Engineer: The target is RNA polymerase sigma factor SigV from Mariniblastus fucicola: MTQPITASELAQLLDLHANPLRLFAAQWSNSPDDCVQEAFVQLAAQTFKPEQPLSWLYQVVRRRALNDLRGSKRRTDRERQIARPDLVTSNPADQLMVHEEHQRIQKSLDSLPAESRELIVLRIWSGLKWSEIGELTGCSSSAAQRRFVLALSMMKESLESKCLTKRK

The starting nanobody, numbered sequentially along its chain, is: QVQLVESGGGLVQPGRSLRLSCAASGYDFSNYAMAWYRQAPGKQRELVASILVERLTVYADSVKGRFTISRDNGKNTVYLQMNSLKPEDTAVYYCNVGLSGYWGQGTQVTVSS

Backbone model:
């Protein structure tokens, strides 16, 4: 019988992954902080620690973010009134700087379809292996890699478009 | 336990070069983006350069063309090569596991004649 997640494990997951999870949730949901907070609350409440806590967190966050996309406006309004997550890092200066960086990253991603944004965020910031990314997004690891290469190509082309001459 | 240890800072004259190193441990280094930030006295910490898993790099406009970020996954180390240093580059430089709450202790770079 395995044990619940320890406070030390939870703290490390929060410090390393809460912000990438928030960026990931934002690709689908207008309430990414709520998605991430709920996932960590659920993880802390598990009687037995998931075998792969990081993959588990991404699965929970993805499900909640997609439900928020389909969810009612009334539920979104209620969640907007909730205070910022207490389980996320408590350093206010680091929180502000990370929020500004999220907005800059999001701006560079805005020209891409949501599925492509998801793959970019997962590959670059999640720390998940290709097999885990494939499982999360419903495809093989080799298919996830190919989709990522395409997504990255589209992002690079978009970033360069303002400086391109008409001649190729 | 995630640890980041910066080194290579110092006092140098304008126009000279420094190379910063950040040795990382306690996580799977090759799967994470890494970044250098800096903070001058009385100013907010700002992004200097970032290196992503796929060799994509991002630079602040003020350092583009002068600074180069690189990584060695075999040594779990990220570098910042700083050329043509200016007094306005004076700051504490911090290594960061991208988007995380894990920061190094910082290394002071002072550019003064």
């Amino acid at each position: 019988m395995t044990q619940p997640i320890t406070a030390s494990e939870l703290a490390q997951l929060l410090d390393l992954h809460a912000n990438p999870l928030r960026l990931f949730a934002a690709q689908w949901s207008n309430s990414p902080d709520d998605c991430v907070q709920e996932a960590f609350v659920q993880l802390a409440a598990q009687t037995f620690k998931p075998e792969q806590p990081l993959s588990w967190l991404y699965q929970v966050v993805r499900r909640r973010a997609l439900n928020d996309l389909r969810g009612s406006k009334r539920r979104t309004d209620r969640e907007r009134q909730i205070a910022r997550p207490d389980l996320v890092t408590s350093n206010p200066a680091d929180q502000l700087m990370v929020h500004e960086e999220h907005q800059r990253i999001q701006k560079s991603l805005d020209s891409l379809p949501a599925e492509s944004r998801e793959l970019i965020v997962l590959r670059i910031w999640s720390g998940l292996k290709w097999s885990e990314i494939g499982e999360l997004t419903g495809c093989s690891s080799s298919a996830a890699q190919r989709r990522f290469v395409l997504a990255l190509s589209m992002m690079k082309e978009s970033l360069e478009s303002k400086c391109l001459t008409k001649r190729k | 336990q995630v640890q980041l240890v910066e080194s290579g800072g110092g006092l140098v004259q304008p126009g000279r070069s420094l190379r910063l190193s950040c040795a990382a441990s306690g996580y799977d280094f090759s799967n994470y983006a890494m970044a250098w930030y800096r903070q001058a006295p009385g100013k907010q910490r700002e992004l200097v350069a970032s290196i992503l898993v796929e060799r994509l790099t991002v630079y602040a406009d003020s350092v583009k063309g002068r600074f180069t970020i690189s990584r060695d996954n075999g040594k779990n180390t990220v570098y910042l090569q700083m050329n043509s240093l200016k007094p306005e580059d004076t700051a504490v430089y911090y290594c960061n596991v991208g988007l995380s709450g894990y920061w190094g202790q910082g290394t002071q770079v002072t550019v003064s004649s």

Analyst: Every structure and outcome here is a computed prediction, not a laboratory measurement.

Engineer: How does swapping the binder's glutamate 54 to asparagine affect binding?

Analyst: It is predicted to bind far worse. In CDR2, Glu54 forms a salt bridge with the target's Arg123 and touches Phe148 and Leu152. The variant has no reliable pose, perhaps because asparagine lacks both the charge and the reach.

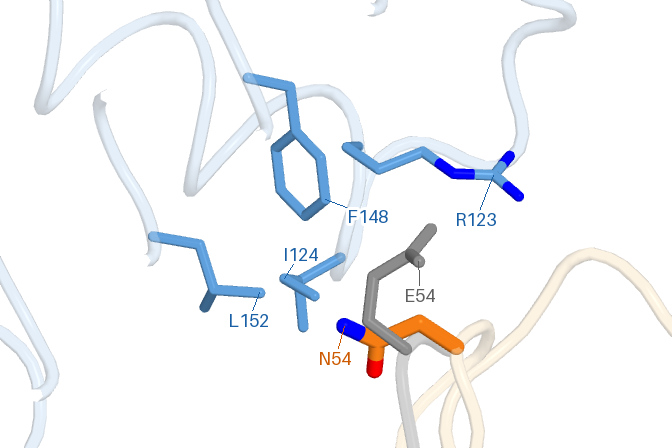
Glutamate 54 to asparagine near Arg123, Phe148 and Leu152, with the old side chain gray, the new one orange and target residues blue. Here and below, any dashes link polar atoms that lie close in one sampled model; the discussion ignores those that don't recur across predictions.

Engineer: How does tyrosine 102 to phenylalanine, in CDR3, alter recognition?

Analyst: Predicted recognition is essentially unchanged. Both rings rest against the target's Asp15 and Leu16, and phenylalanine adds Gln12, so the hydroxyl seems dispensable. The starting design remains the baseline.

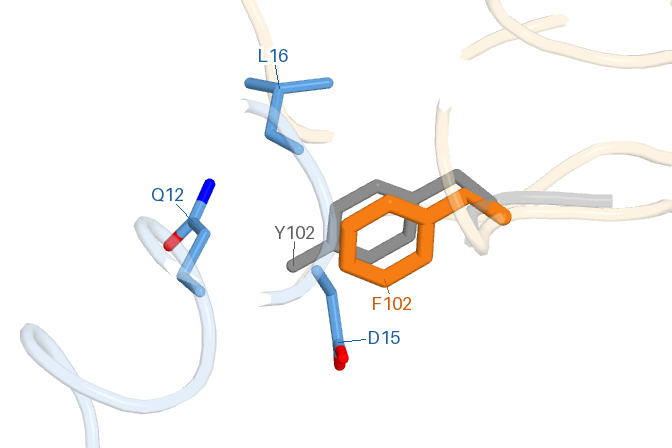
Tyrosine 102 to phenylalanine beside the target's Gln12, Asp15 and Leu16.

Engineer: Is leucine 99 to threonine better, worse or a tie?

Analyst: Far worse, by prediction. This CDR3 leucine nestles among the target's Pro20, Glu101, His102, Ile105 and Trp125, with a backbone hydrogen bond to Asn19. Threonine yields no dependable pose and is probably too short and polar for this largely hydrophobic pocket.

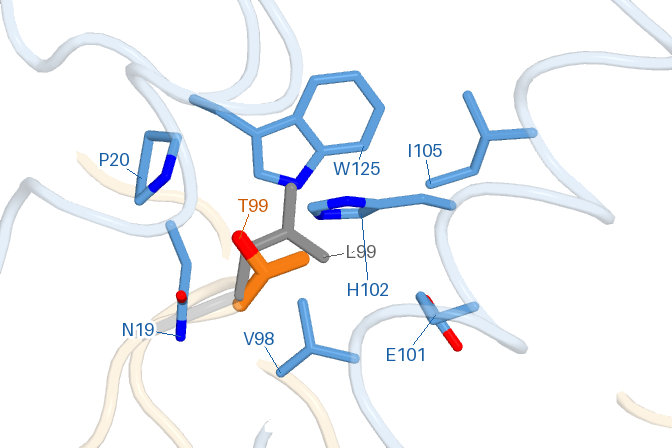
Leucine 99 to threonine among the target's Pro20, Ile105 and Trp125.

Engineer: What follows from glycine 26 to leucine with leucine 99 to methionine?

Analyst: No real change in expected binding. In CDR1, position 26 merely grazes the target, at Gln12 before and Leu16 after. Met99 keeps the Asn19 bond and reaches Leu23, suggesting that a flexible hydrophobic chain also fits. The binder's Tyr32 loses its hydrogen bond to the target's His17. Neither swap is kept.

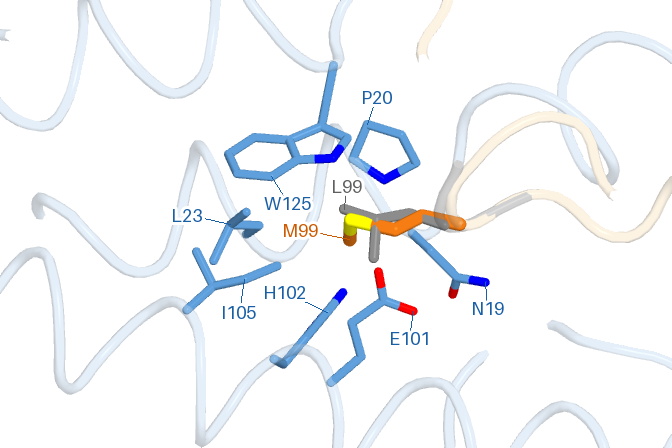
Leucine 99 to methionine near the target's Asn19, Leu23 and Trp125.

Engineer: With glutamate 54 to aspartate and serine 100 to asparagine, does the binder attach better?

Analyst: No, it is modelled to attach less well, with an uncertain pose. Aspartate keeps the charge but may fall short of the target's Arg123, while asparagine enlarges a CDR3 residue lying against the target's Leu16. Either could be responsible.

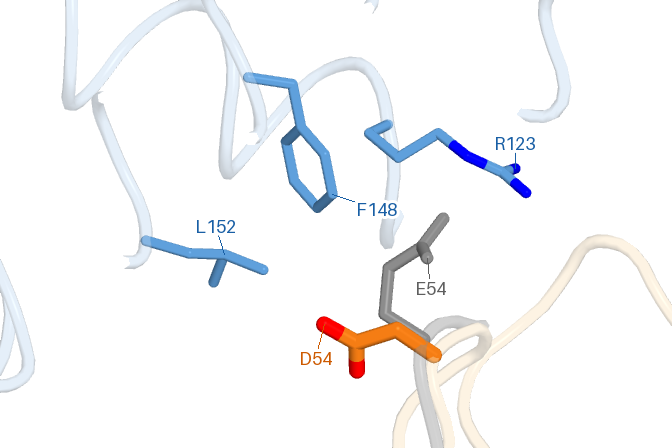
Glutamate 54 to aspartate near the target's Arg123, Phe148 and Leu152.

Engineer: How does valine 53 to serine compare with the baseline?

Analyst: Predicted binding is much weaker. Val53 in CDR2 leans on the target's Arg123 and Ile124. No convincing pose emerges with serine, which presumably offers too little nonpolar surface.

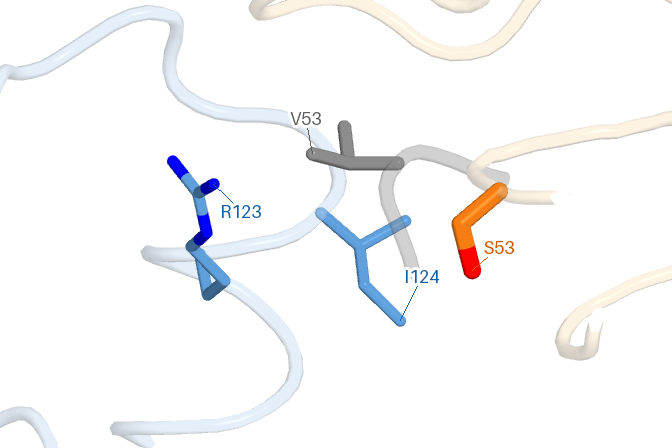
Valine 53 to serine, laid onto the earlier design's pose, beside the target's Arg123 and Ile124.

Engineer: What does glycine 101 to tyrosine do to recognition?

Analyst: Predicted recognition improves. This CDR3 glycine offers only a backbone hydrogen bond to the target's Asp15. Tyrosine preserves it, hydrogen-bonds to Asn19 and contacts Asp94 and Gln95, apparently filling unused space. This becomes the baseline.

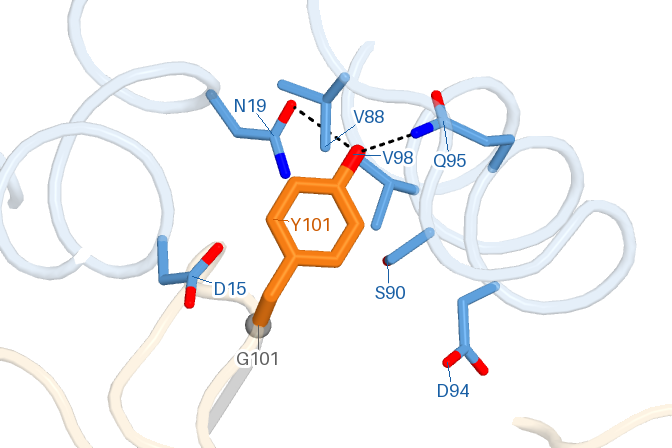
Glycine 101 to tyrosine among the target's Asp15, Asn19, Asp94 and Gln95.

Engineer: How would you label leucine 99 to aspartate?

Analyst: Far worse in the predictions, with no trustworthy pose. Aspartate would likely bury a negative charge where leucine meets the target's Pro20, Ile105 and Trp125, close to the acidic Glu101.

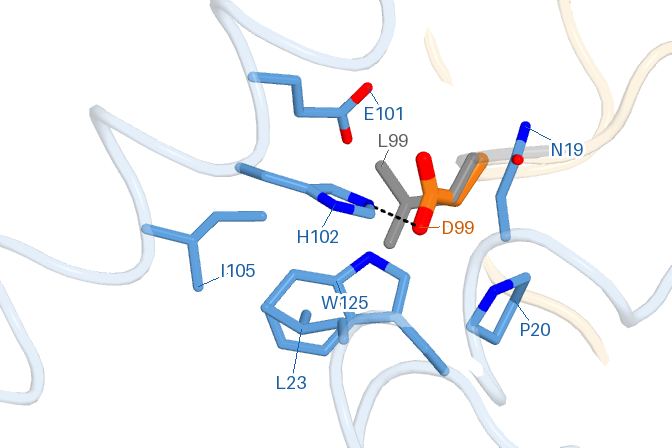
Leucine 99 to aspartate near the target's Glu101, Ile105 and Trp125.

Engineer: And the consequence of leucine 99 to glycine with tyrosine 101 to glycine?

Analyst: A steep predicted decline, leaving the pose unresolved. One swap removes the side chain filling the pocket by the target's Trp125, and the other removes the ring bonded to its Asn19. Their shares can't be separated.

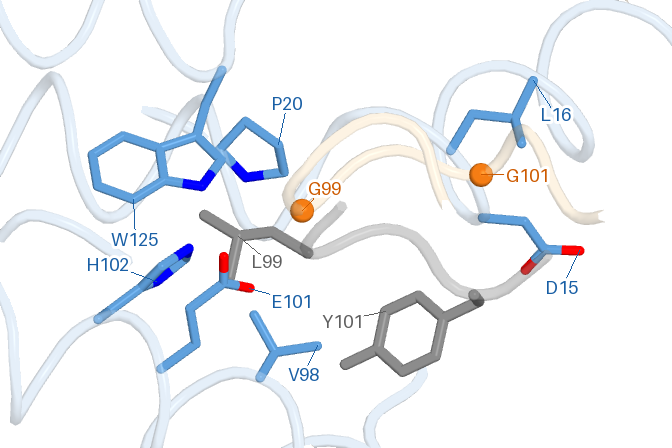
Leucine 99 and tyrosine 101 to glycine, near the target's Asp15, Pro20 and Trp125.

Engineer: Does tyrosine 32 to aspartate make it attach better?

Analyst: No, it is expected to attach far less well. Tyr32 in CDR1 spans the target's Leu16, His17 and Gly127 and hydrogen-bonds to His17. Aspartate gives no reliable pose, plausibly because a short, charged group cannot replace that broad ring.

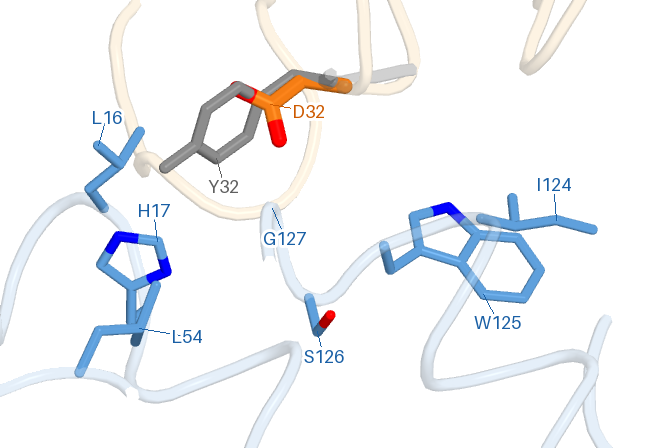
Tyrosine 32 to aspartate, laid onto the earlier design's pose, near the target's Leu16, His17 and Gly127.

Engineer: How does leucine 56 to aspartate, in CDR2, compare?

Analyst: It is predicted to bind worse. Contact with the target's Leu152 gives way to a salt bridge with Arg123, and the binder shifts. Its Tyr32, Tyr37 and Val53 lose the target's Gly127, Met97 and Ile124, respectively. The bridge and a few other new contacts apparently don't compensate.

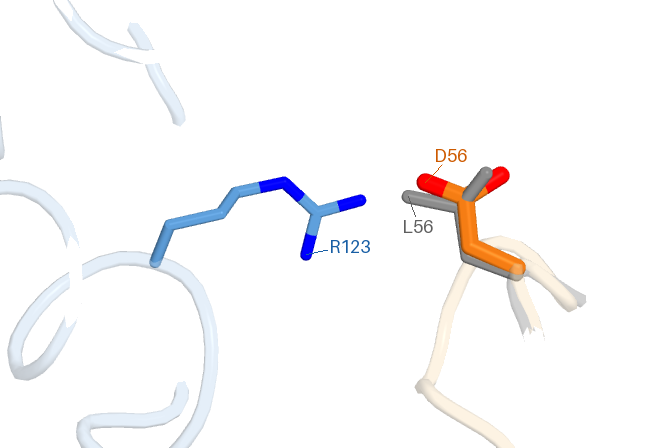
Leucine 56 to aspartate beside the target's Arg123, with the old binder laid onto the new pose.

Engineer: How does glycine 98 to histidine alter recognition?

Analyst: Modelled recognition improves greatly. This CDR3 glycine only brushes the target's Pro20 and Trp125. Histidine sits against the target's Glu101 and Trp125 and hydrogen-bonds to both, so a polar ring seems to suit the gap. It joins Tyr101 in the baseline.

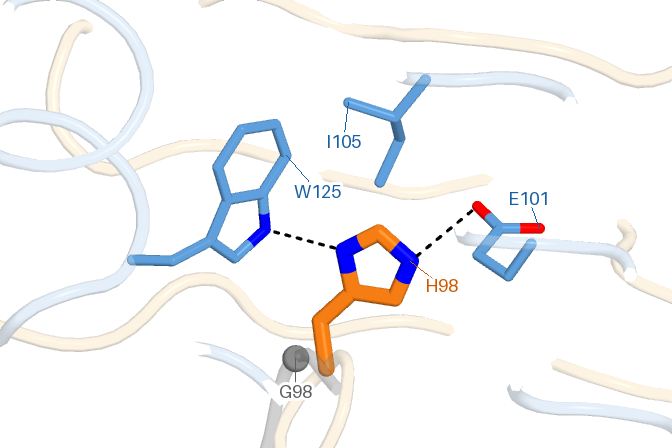
Glycine 98 to histidine beside the target's Glu101, Ile105 and Trp125.

Engineer: Better, worse or a tie for serine 100 to lysine?

Analyst: Far worse, as computed. Serine simply touches the target's Leu16, whereas lysine also bonds to its backbone and reaches Pro20. However, the binder's Tyr32 and Val97 lose Leu16, and its Leu99 loses Pro20. The long chain may crowd out its neighbours.

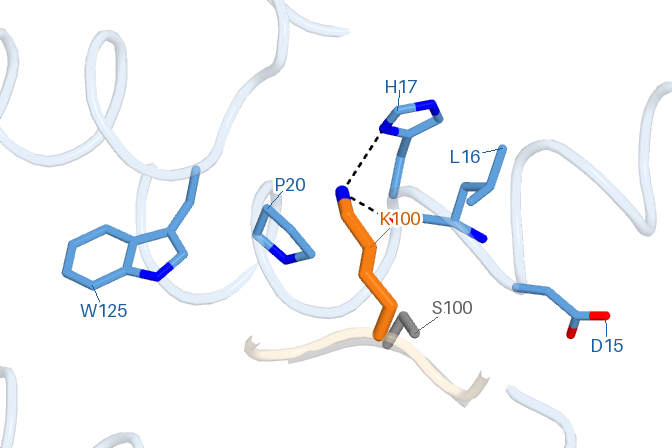
Serine 100 to lysine near the target's Leu16 and Pro20.

Engineer: What comes of leucine 52 to isoleucine, in CDR2?

Analyst: A predicted decline. Leucine touches the target's Ile124, Trp125 and Leu164. Isoleucine retains only Ile124, which the binder's Val53 no longer reaches. Branching closer to the backbone probably spoils the fit.

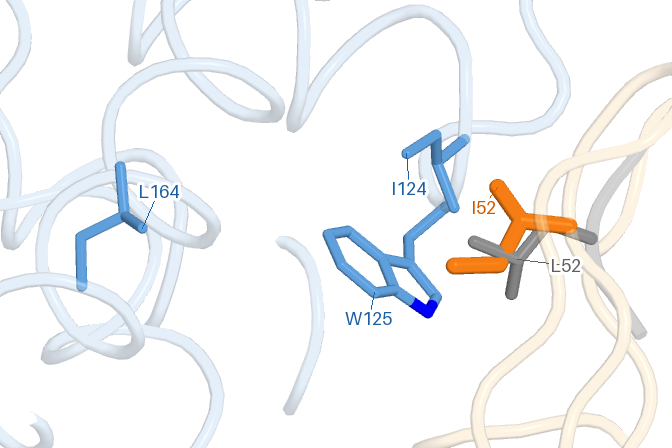
Leucine 52 to isoleucine near the target's Ile124, Trp125 and Leu164.

Engineer: After tyrosine 101 to arginine, does it attach better?

Analyst: No, predicted attachment is about as before. Arginine keeps the backbone bond to the target's Asp15 and forms salt bridges with Asp15 and Asp86. Losing the Asn19 bond and approaching the target's positive Arg22 may offset those gains. Tyrosine stays.

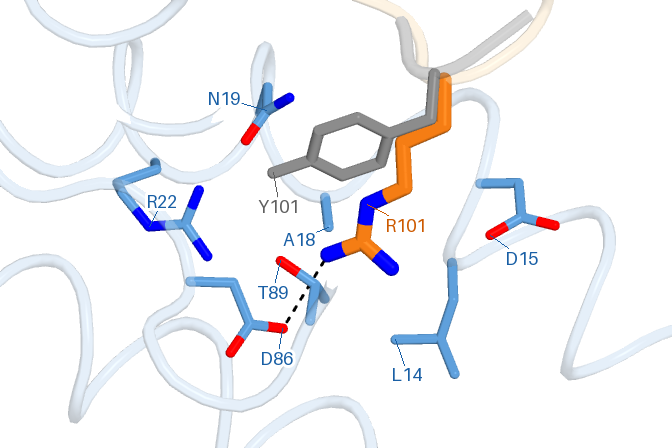
Tyrosine 101 to arginine among the target's Asp15, Asn19, Arg22 and Asp86.

Engineer: How does alanine 33 to leucine with tyrosine 102 to valine compare?

Analyst: It is predicted to bind better. In CDR1, Leu33 settles against the target's Ile124 and Trp125, which alanine hardly reaches, while Val102 keeps Asp15 and Leu16. The binder's Val2 gains the target's Gln12, and its Tyr27 gains Leu16 and a His17 hydrogen bond. Meanwhile, its Tyr32 loses Leu16, and its Val53 loses Arg123 and Ile124. Neither swap can be credited alone, and both enter the baseline.

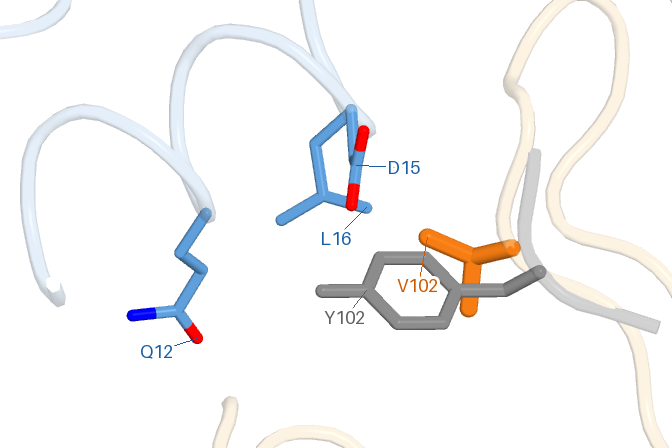
Tyrosine 102 to valine beside the target's Gln12, Asp15 and Leu16.

Engineer: How do leucine 99 to tryptophan and serine 100 to histidine together alter recognition?

Analyst: Predicted recognition worsens sharply. Trp99 adds contacts with the target's Asn19, Glu101 and His102, and His100 bonds to Leu16 and Trp125. Yet the binder's Tyr101 loses its backbone bond to Asp15, Val97 loses Leu16, and Val2 loses Gln12. Two bulky rings may distort the loop.

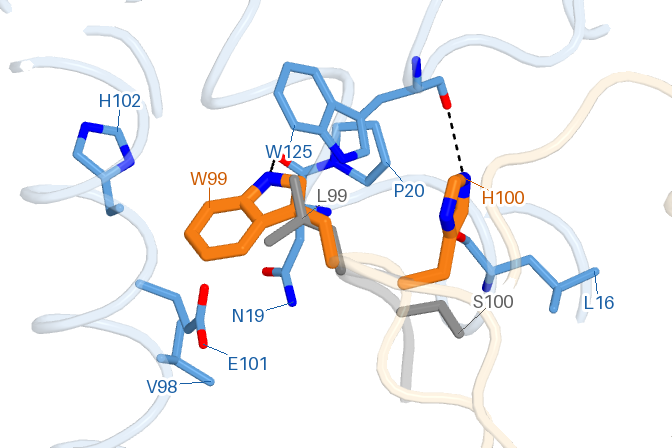
Leucine 99 to tryptophan and serine 100 to histidine, near the target's Leu16, Asn19 and Trp125.

Engineer: Which design is best overall?

Analyst: The one carrying Leu33, His98, Tyr101 and Val102, which has a confidently modelled interface and is predicted to bind far better than the start: QVQLVESGGGLVQPGRSLRLSCAASGYDFSNYLMAWYRQAPGKQRELVASILVERLTVYADSVKGRFTISRDNGKNTVYLQMNSLKPEDTAVYYCNVHLSYVWGQGTQVTVSS

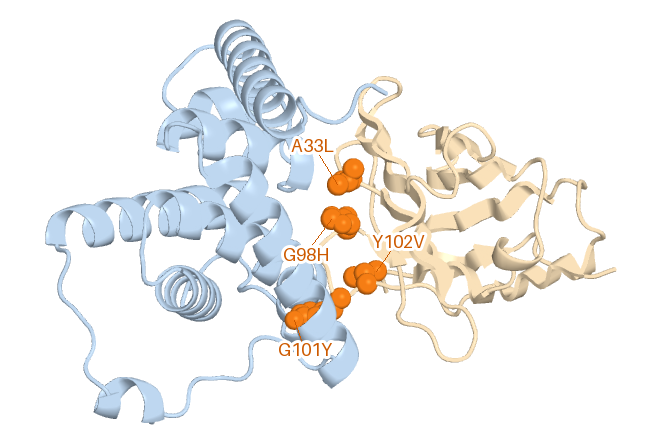
The final complex, with the target pale blue, the binder pale orange and the changed side chains as orange spheres.

Engineer: What does this target want from a binder?

Analyst: The predictions favor a snug CDR3: histidine at 98 bonded to the target's Trp125, a medium hydrophobic chain at 99, small serine at 100, and tyrosine or arginine at 101 with its backbone bonded to the target's Asp15. Position 102 is more tolerant.

They also favor the binder's Tyr32 against the target's His17, Leu52 and possibly Leu33 against its Ile124, and leucine at 56. The binder's Val53 and Glu54 matter in the starting design, though neither makes clear contact in the final one. The framework's Tyr37, Arg45 and Trp103 cover the target's Met97 but are never varied.

The predictions argue against short polar side chains at binder positions 32, 53, 56 and 99, shortening 54, and adding bulk at 100. A new hydrogen bond or salt bridge seems a poor trade when it costs the neighbouring residues their contacts.